Q: A glutamate on one of the target's helices sits beside a patch of leucines and valines. What protein is this, and what faces it?

A: It is UPF0102 protein A2390_00830 from Candidatus Liptonbacteria, possibly one domain of it, faced by an antibody Fv. Nothing here is assayed: every structure and every effect on binding is a model's prediction.

Q: These are the starting sequences.

Target: MAFHLKIGKLGEELACGYLKESGYKLVERNWGKKFGEIDIIAINTSKILVFVEVKTIKVYAKSFGDNSANLLISPEDNLTKAKLIKLKKICEFYANLHPELVKDAGWRIDLVAVVVNEKKVKVRHYKNIGI

Fv: VH: EVQLVQSGAEVKKPGASVKVSCKASGYTFRLFIVYWVRQAPGQGLEWIGEITFYRGKENFNEKFKSRATLTVDTSTSTAYLELSSLRSEDTAVYYCARSFIDTYWGQGTLVTVSS VL: DIQMTQSPSSLSASVGDRVTITCKASQNIYKNLAWFQQKPGKAPKGLIYSGTTLQSGVPSRFSGSGSGTDFTLTISSLQPEDFATYYCQQGFDNPYTFGQGTKVEIK

Predicted structure:
């Protein structure tokens, strides 16, 4: 039964599929140190190193219609300032360990919000968050 | 609790087609990727292709692209591999697998191609 | 295509031994590598994904290490149920190729 699966694991798999279909090359998943964890590390089509935070939102009410989930998803709804600060620190730590991946293209942090119900998946990709 | 149950063994003549089914249970079928792999007798593993349930998008090993079709039926939670223009070297056990961080495999379907 | 080369092709070991199997990719695959165990007449079983992450329900005596082109599967203390063939598979680029396998046999 899908409900006994950790909802975050479901969202991460769906985010990986979305990124691959969008041309991203996956580098690592769930990379962490004691002070933080990065959900997905990838390289986009422009060779930018992209750290992806994944948020999974389960929507139960079909009465909202197809568009109602769009109105409830924003970076501010899914990622607190404190979480973003911690994420920036761990991403910078990783980038310093891997200068070959950063090169002249640099790095950025993206949010991928995955909205699921029994029948549909919607993915929202917010690029370069926290600027 | 994740289970992938495949259709039974098949014997085919060269030039025929085969359609192998893979029924999933224990998770929401529509949200995952299903992979197909084969293993000829006494040999290693060969990736055939995959299909995403999110968009129904196929991604094939070029070796099989002209002869293989991957489909899904979300109402029955079943994925299908169809392989046409069968040859004797297509004799193998065909596996479906599902990747959701953890990988789960079906029991395999032996397809024998003989004249 | 990315070639995956396993070493050794076979080995003999005793219960309790530390076993190490290597897998080398022909190009950088970062951490996009999985390890599988297959017993005769059975479907493969997932052990490790993303190079180092143990799959749920897999005993802790199994571990994976490496990134880039060189990867290692280690069994810290071989058990009777571990005699099998082990495969690596890269998941970086199509076609997602397997290594040729490493057969672990009882000495």
């Amino acid at each position: 039964m899908a409900f006994h699966l950790k909802i975050g694991k479901l969202g991460e798999e769906l985010a990986c599929g979305y990124l691959k279909e969008s041309g991203y090359k996956l580098v690592e998943r769930n990379w962490g140190k004691k002070f933080g964890e990065i959900d997905i590390i990838a390289i986009n089509t422009s060779k930018i190193l992209v750290f992806v935070e994944v948020k999974t939102i389960k929507v139960y009410a079909k009465s909202f219609g197809d568009n109602s989930a769009n109105l409830l998803i924003s970076p501010e709804d899914n990622l607190t300032k404190a979480k973003l600060i911690k994420l920036k620190k761990i991403c910078e730590f990783y980038a310093n360990l891997h200068p070959e991946l950063v090169k002249d293209a640099g790095w950025r942090i993206d949010l991928v919000a995955v909205v699921v119900n029994e029948k549909k998946v919607k993915v929202r990709h917010y690029k370069n968050i926290g600027i | 609790e994740v289970q992938l149950v495949q259709s039974g063994a098949e014997v085919k003549k060269p030039g025929a087609s085969v359609k192998v089914s893979c029924k999933a249970s224990g998770y929401t079928f529509r949200l995952f990727i299903v992979y197909w792999v084969r293993q000829a007798p006494g040999q290693g593993l060969e990736w055939i292709g995959e299909i995403t349930f999110y968009r129904g998008k196929e991604n094939f090993n070029e070796k099989f692209k002209s002869r293989a079709t991957l489909t899904v039926d979300t109402s029955t939670s079943t994925a299908y591999l169809e392989l046409s223009s069968l040859r004797s070297e297509d004799t193998a056990v065909y596996y479906c697998a599902r990747s959701f961080i953890d990988t789960y495999w079906g029991q395999g379907t032996l397809v024998t191609v003989s004249s | 295509d990315i070639q995956m080369t396993q070493s050794p092709s076979s080995l003999s070991a005793s219960v309790g031994d530390r076993v190490t199997i290597t897998c080398k990719a022909s190009q950088n695959i970062y951490k996009n590598l999985a390890w599988f165990q297959q017993k005769p007449g059975k479907a493969p079983k997932g052990l490790i994904y993303s190079g180092t992450t143990l799959q749920s329900g897999v005993p802790s005596r199994f571990s994976g290490s490496g990134s880039g082109t060189d990867f290692t599967l280690t069994i810290s203390s071989l058990q009777p149920e571990d005699f099998a063939t082990y495969y690596c598979q890269q998941g970086f680029d199509n076609p997602y190729t397997f290594g040729q396998g490493t057969k672990v046999e009882i000495k």

How do they meet?

A: Numbering is sequential along each chain; HC and LC mark the heavy and light chains, and unprefixed residues are the target's. That glutamate, E21, pairs with HC R55 and hydrogen-bonds to HC T52. HC L31, HC F32 and HC Y54 cover the patch of L10, L14, V121 and V123, while the LC meets the strand from K25 to E28. Each candidate is compared with the baseline, the best design so far.

Q: What do HC L31->Y, HC F32->Y and HC I101->L do?

A: They are predicted to weaken binding greatly. In CDR-H1, HC L31 rests against L10, L14 and V121, and HC F32 against L10; HC I101 in CDR-H3 meets K9. The candidate has no reliable placement. Tyrosines may crowd the nonpolar patch, but no mutation is isolated.

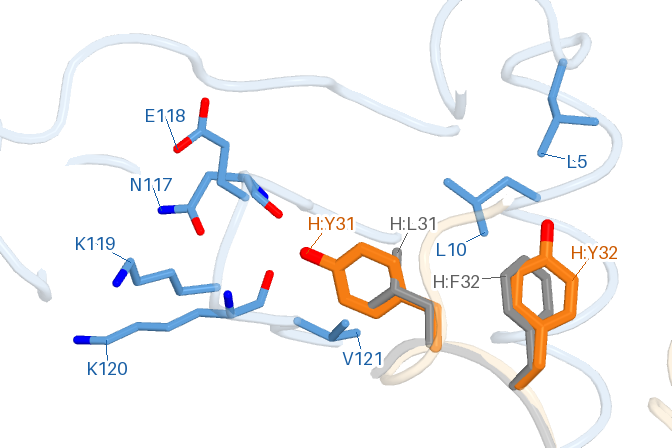
HC L31->Y and HC F32->Y overlaid on the earlier pose near L10 and V121, with old side chains gray, new ones orange and target residues blue. The close-ups each come from a single predicted structure, whose polar contacts are dashed; the description keeps to bonds found in a majority of the models.

Q: What about LC N94->K?

A: Predicted affinity increases, and this becomes the baseline. Neither side chain at this CDR-L3 position holds a target contact. LC N32 gains packing against L26, so the benefit may be indirect.

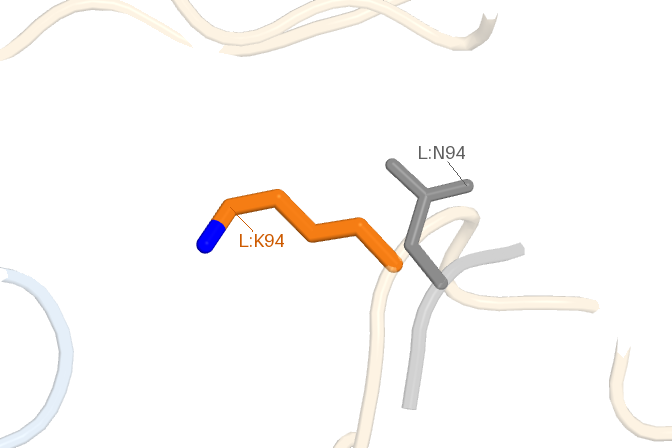
LC N94->K, with no target residue close enough to draw.

Q: And HC T28->A with LC D93->A and LC Y96->P?

A: The calculation strongly disfavors them. In the baseline, HC T28 grazes E118, LC Y96 grazes K20, and LC D93 forms a salt bridge with K25. Alanine cannot keep that bridge and proline could distort CDR-L3, but with no dependable pose, the blame stays unassigned.

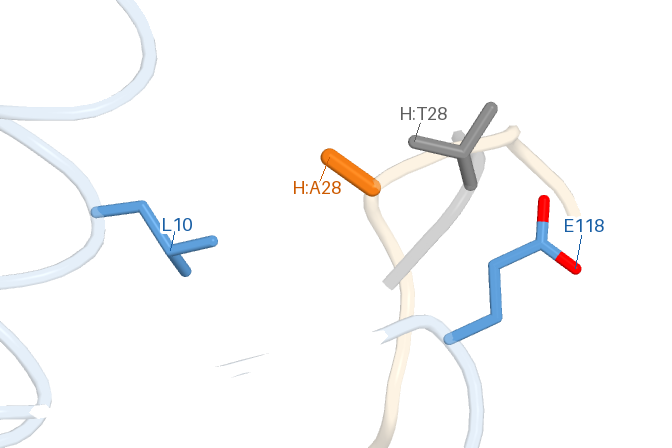
HC T28->A overlaid on the earlier pose near L10 and E118.

Q: How does HC S99->Y fare?

A: Predicted affinity decreases sharply. The small CDR-H3 serine just reaches E13, and the tyrosine version cannot be placed with confidence. A rigid aromatic ring may not fit there.

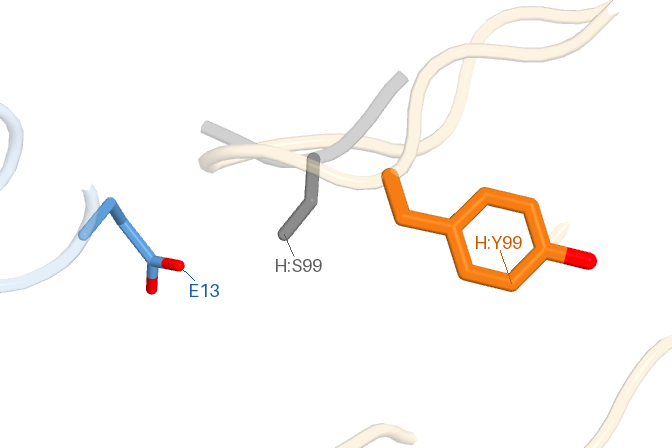
HC S99->Y beside E13.

Q: What happens next door with HC F100->V?

A: Predicted affinity is essentially unchanged, so the baseline stays. Phenylalanine lies against L10 in this baseline, valine does too, and HC I101 joins in. The contact apparently needs no ring.

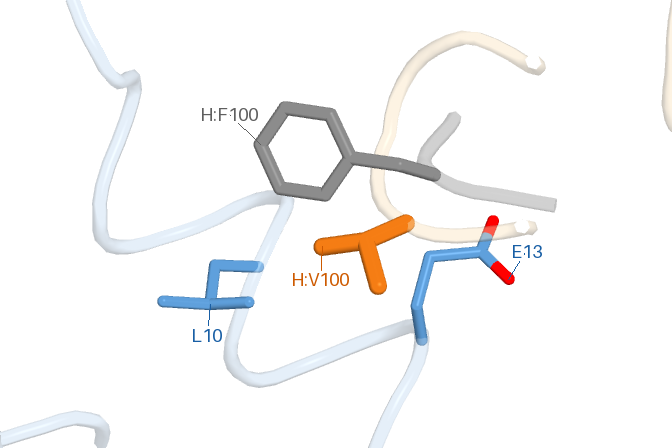
HC F100->V near L10 and E13.

Q: What comes of HC T52->I, HC Y54->N and LC F92->Y?

A: Binding is predicted to weaken severely. In CDR-H2, HC T52 hydrogen-bonds to E21 and HC Y54 covers V121; LC F92 leans on K25. No trustworthy pose emerges. Isoleucine lacks the hydroxyl and asparagine offers little nonpolar surface, though any of the mutations could be responsible.

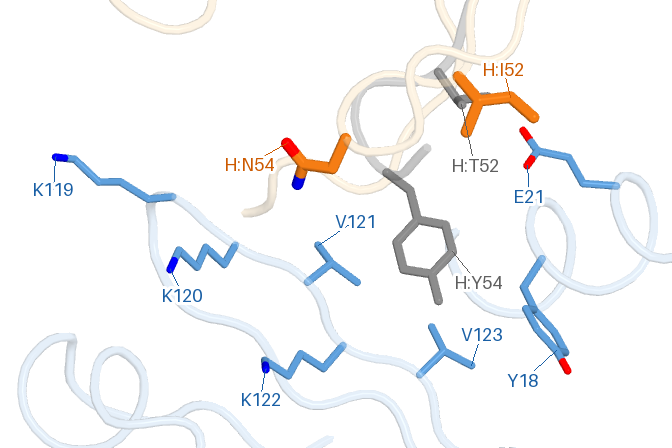
HC Y54->N and HC T52->I overlaid on the earlier pose near E21, V121 and V123.

Q: And HC R30->E with HC S99->D?

A: The calculation is indifferent, and neither is kept. Glutamate retains the arginine's contact with K119 but loses its hydrogen bond to the E118 backbone. Aspartate no longer reaches E13, while HC Y54 gains a hydrogen bond to the Y18 backbone. These shifts may offset each other.

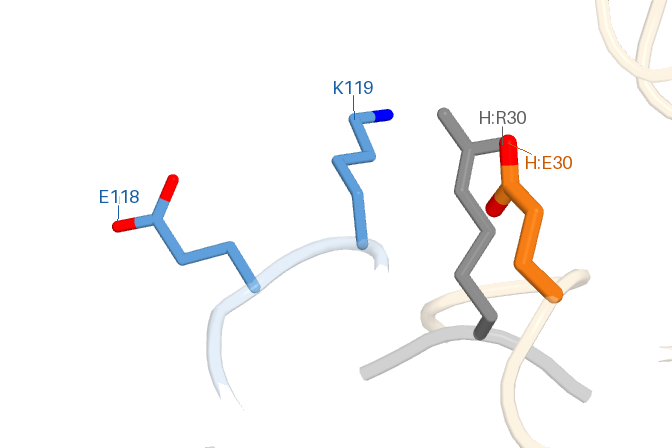
HC R30->E beside E118 and K119.

Q: What does HC S99->L do?

A: Predicted binding holds level, leaving the baseline as is. Serine's faint contact with E13 goes, and leucine makes no lasting one. The position evidently accepts some extra bulk, so tyrosine's problem may be its greater size or its shape.

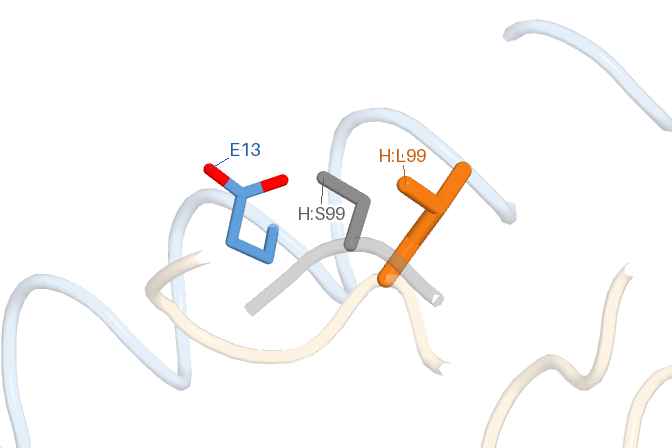
HC S99->L near E13.

Q: How about HC I101->V with LC G91->A?

A: The pair is neither favored nor disfavored, and is set aside. Valine keeps the contact with K9 and adds E13. Alanine preserves glycine's hydrogen bond to K20, which uses the binder's backbone. However, LC K31 loses its backbone hydrogen bond with V27.

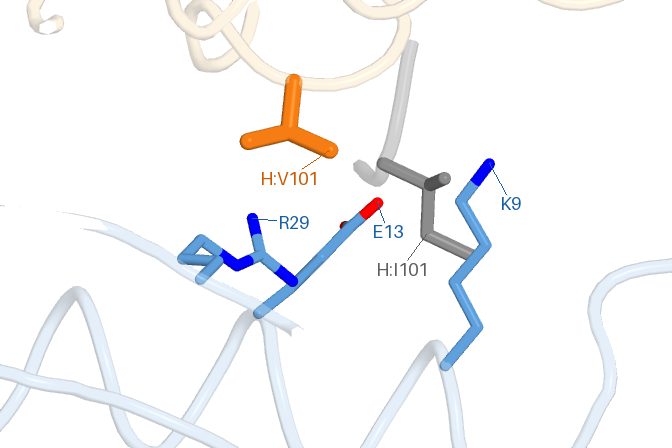
HC I101->V near K9, E13 and R29, with the old binder overlaid on the new pose.

Q: What is the result of LC Y96->L?

A: It is predicted to weaken binding. Tyrosine only brushes K20, and leucine has no persistent target contact. So small a loss hardly explains the result; the ring may help support CDR-L3.

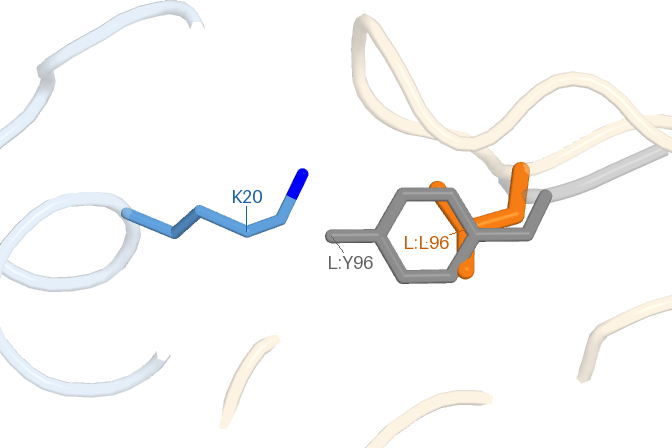
LC Y96->L near K20.

Q: And LC Y96->E?

A: Predicted affinity decreases steeply. Glutamate forms no salt bridge with K20, and the hydrogen bond from LC G91 to that lysine disappears, although HC F100 gains contact with L14. Both replacements fit the inference that tyrosine holds this loop in shape.

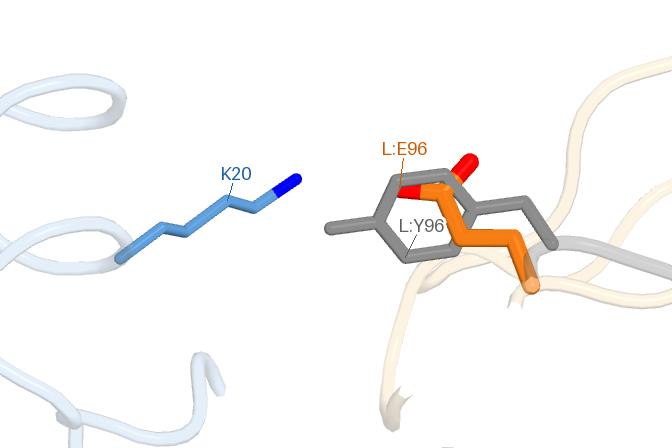
LC Y96->E near K20.

Q: What do HC T52->K and LC N32->K give?

A: They are heavily disfavored by the calculation. The threonine hydrogen-bonds to E21, and the CDR-L1 asparagine to the L26 backbone. The candidate finds no credible pose. Long lysines may be poor substitutes for these short polar side chains, even beside a glutamate, but their effects cannot be separated.

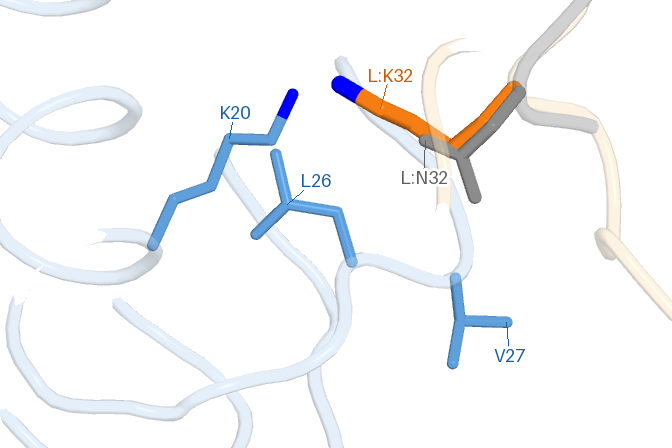
LC N32->K overlaid on the earlier pose near K20, L26 and V27.

Q: What about HC R30->K with HC Y54->F?

A: Predicted affinity barely moves, and the baseline remains. Lysine loses the hydrogen bond to E118 and only skims K119. Phenylalanine keeps V121 and also meets G17, Y18, E21 and V123. The tyrosine hydroxyl seems dispensable, at least in this pairing.

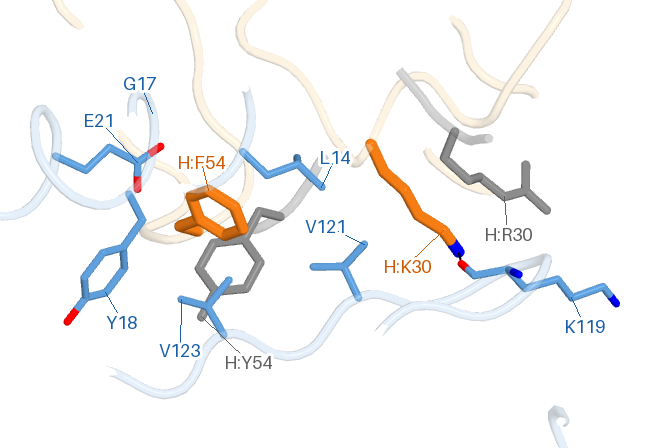
HC Y54->F and HC R30->K near Y18, E21, K119, V121 and V123.

Q: How does LC Y30->L turn out?

A: The mutation is predicted to weaken binding drastically. This CDR-L1 tyrosine lies against V27 and L101 of the target, and with leucine the placement becomes uncertain. Hydrophobicity alone appears insufficient; a broad ring may be needed to span them.

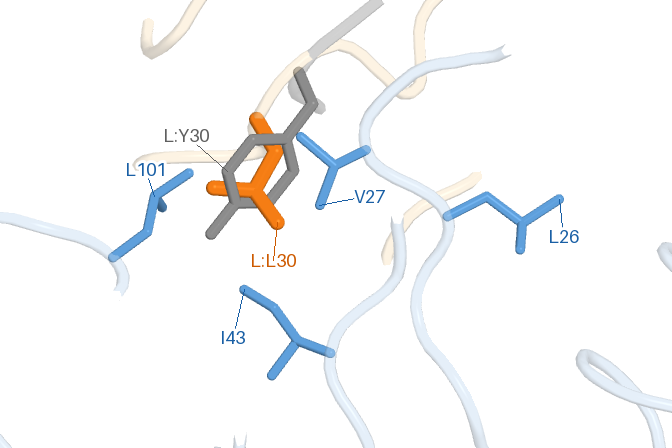
LC Y30->L near V27, I43 and L101.

Q: And HC Y27->P with HC T28->I?

A: The pair is favored by the calculation and enters the baseline. The tyrosine has no stable target contact, whereas proline grazes E118. Threonine's light touch on E118 gives way to isoleucine resting against K119. Proline may stiffen CDR-H1 while isoleucine covers the lysine's hydrocarbon stem, but the credit is shared.

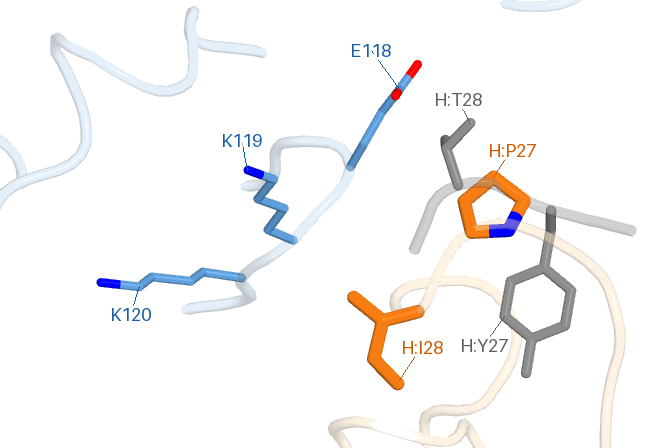
HC T28->I and HC Y27->P near E118, K119 and K120, with the old binder overlaid on the new pose.

Q: What do HC R30->V, HC F100->W and LC Y30->F do?

A: They are predicted to strengthen binding, and all are carried forward. HC R30 has no lasting contact in this baseline, while valine nestles against E118, K119 and V121. HC F100 now just brushes E13, and tryptophan brushes both E13 and R29. LC F30 keeps the contacts with V27 and L101, consistent with the ring mattering there. The valine's packing is a plausible source of the gain, though it is not isolated.

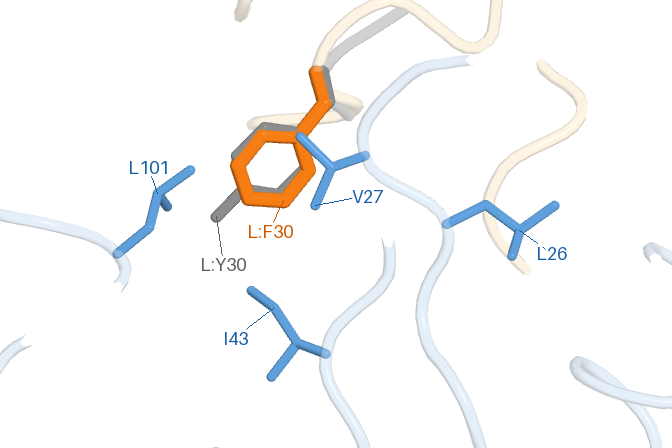
LC Y30->F near V27, I43 and L101.

Q: Which design is best overall?

A: That last candidate, which the calculation strongly favors over the start, with a confidently modelled interface. It carries HC Y27->P, HC T28->I, HC R30->V, HC F100->W, LC Y30->F and LC N94->K.

Final Fv: VH: EVQLVQSGAEVKKPGASVKVSCKASGPIFVLFIVYWVRQAPGQGLEWIGEITFYRGKENFNEKFKSRATLTVDTSTSTAYLELSSLRSEDTAVYYCARSWIDTYWGQGTLVTVSS VL: DIQMTQSPSSLSASVGDRVTITCKASQNIFKNLAWFQQKPGKAPKGLIYSGTTLQSGVPSRFSGSGSGTDFTLTISSLQPEDFATYYCQQGFDKPYTFGQGTKVEIK

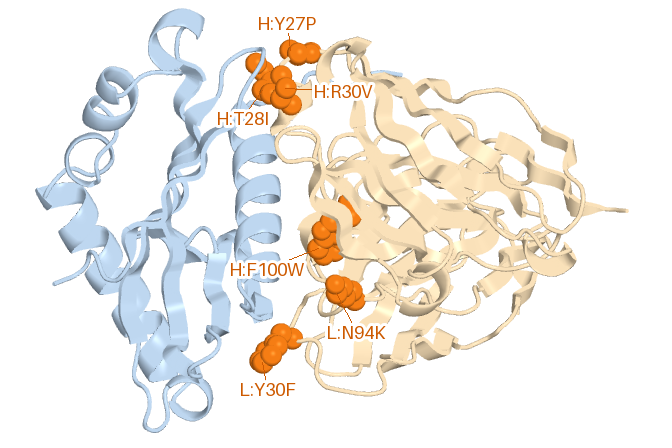
The final complex, with the target pale blue, the binder pale orange and side chains that differ from the start as orange spheres.

Q: What does this target want from a binder?

A: The predictions favor nonpolar cover for L10, L14, V121 and V123, supplied by HC L31, HC F32 and a ring at HC 54. Branched nonpolar side chains at HC 28 and HC 30 extend that cover to I7 and the loop around K119, though both arrive with other mutations. V27 and L101 appear to want an aromatic ring at LC 30.

The final model also pairs HC R55 with E21, HC D102 with K9, LC K31 with E28 and LC D93 with K25. Hydrogen bonds join HC N59 to E21, LC N32 to the L26 backbone and the LC G91 backbone to K20. Lysine is favored over asparagine at LC 94, and HC 100 accepts varied hydrophobic residues.

The predictions argue against tyrosine at HC 99, leucine at LC 30, and leucine or glutamate at LC 96. Less certainly, since the evidence comes from combined mutations, they discourage tyrosines at HC 31 and HC 32, and replacing HC T52, LC N32 or LC D93.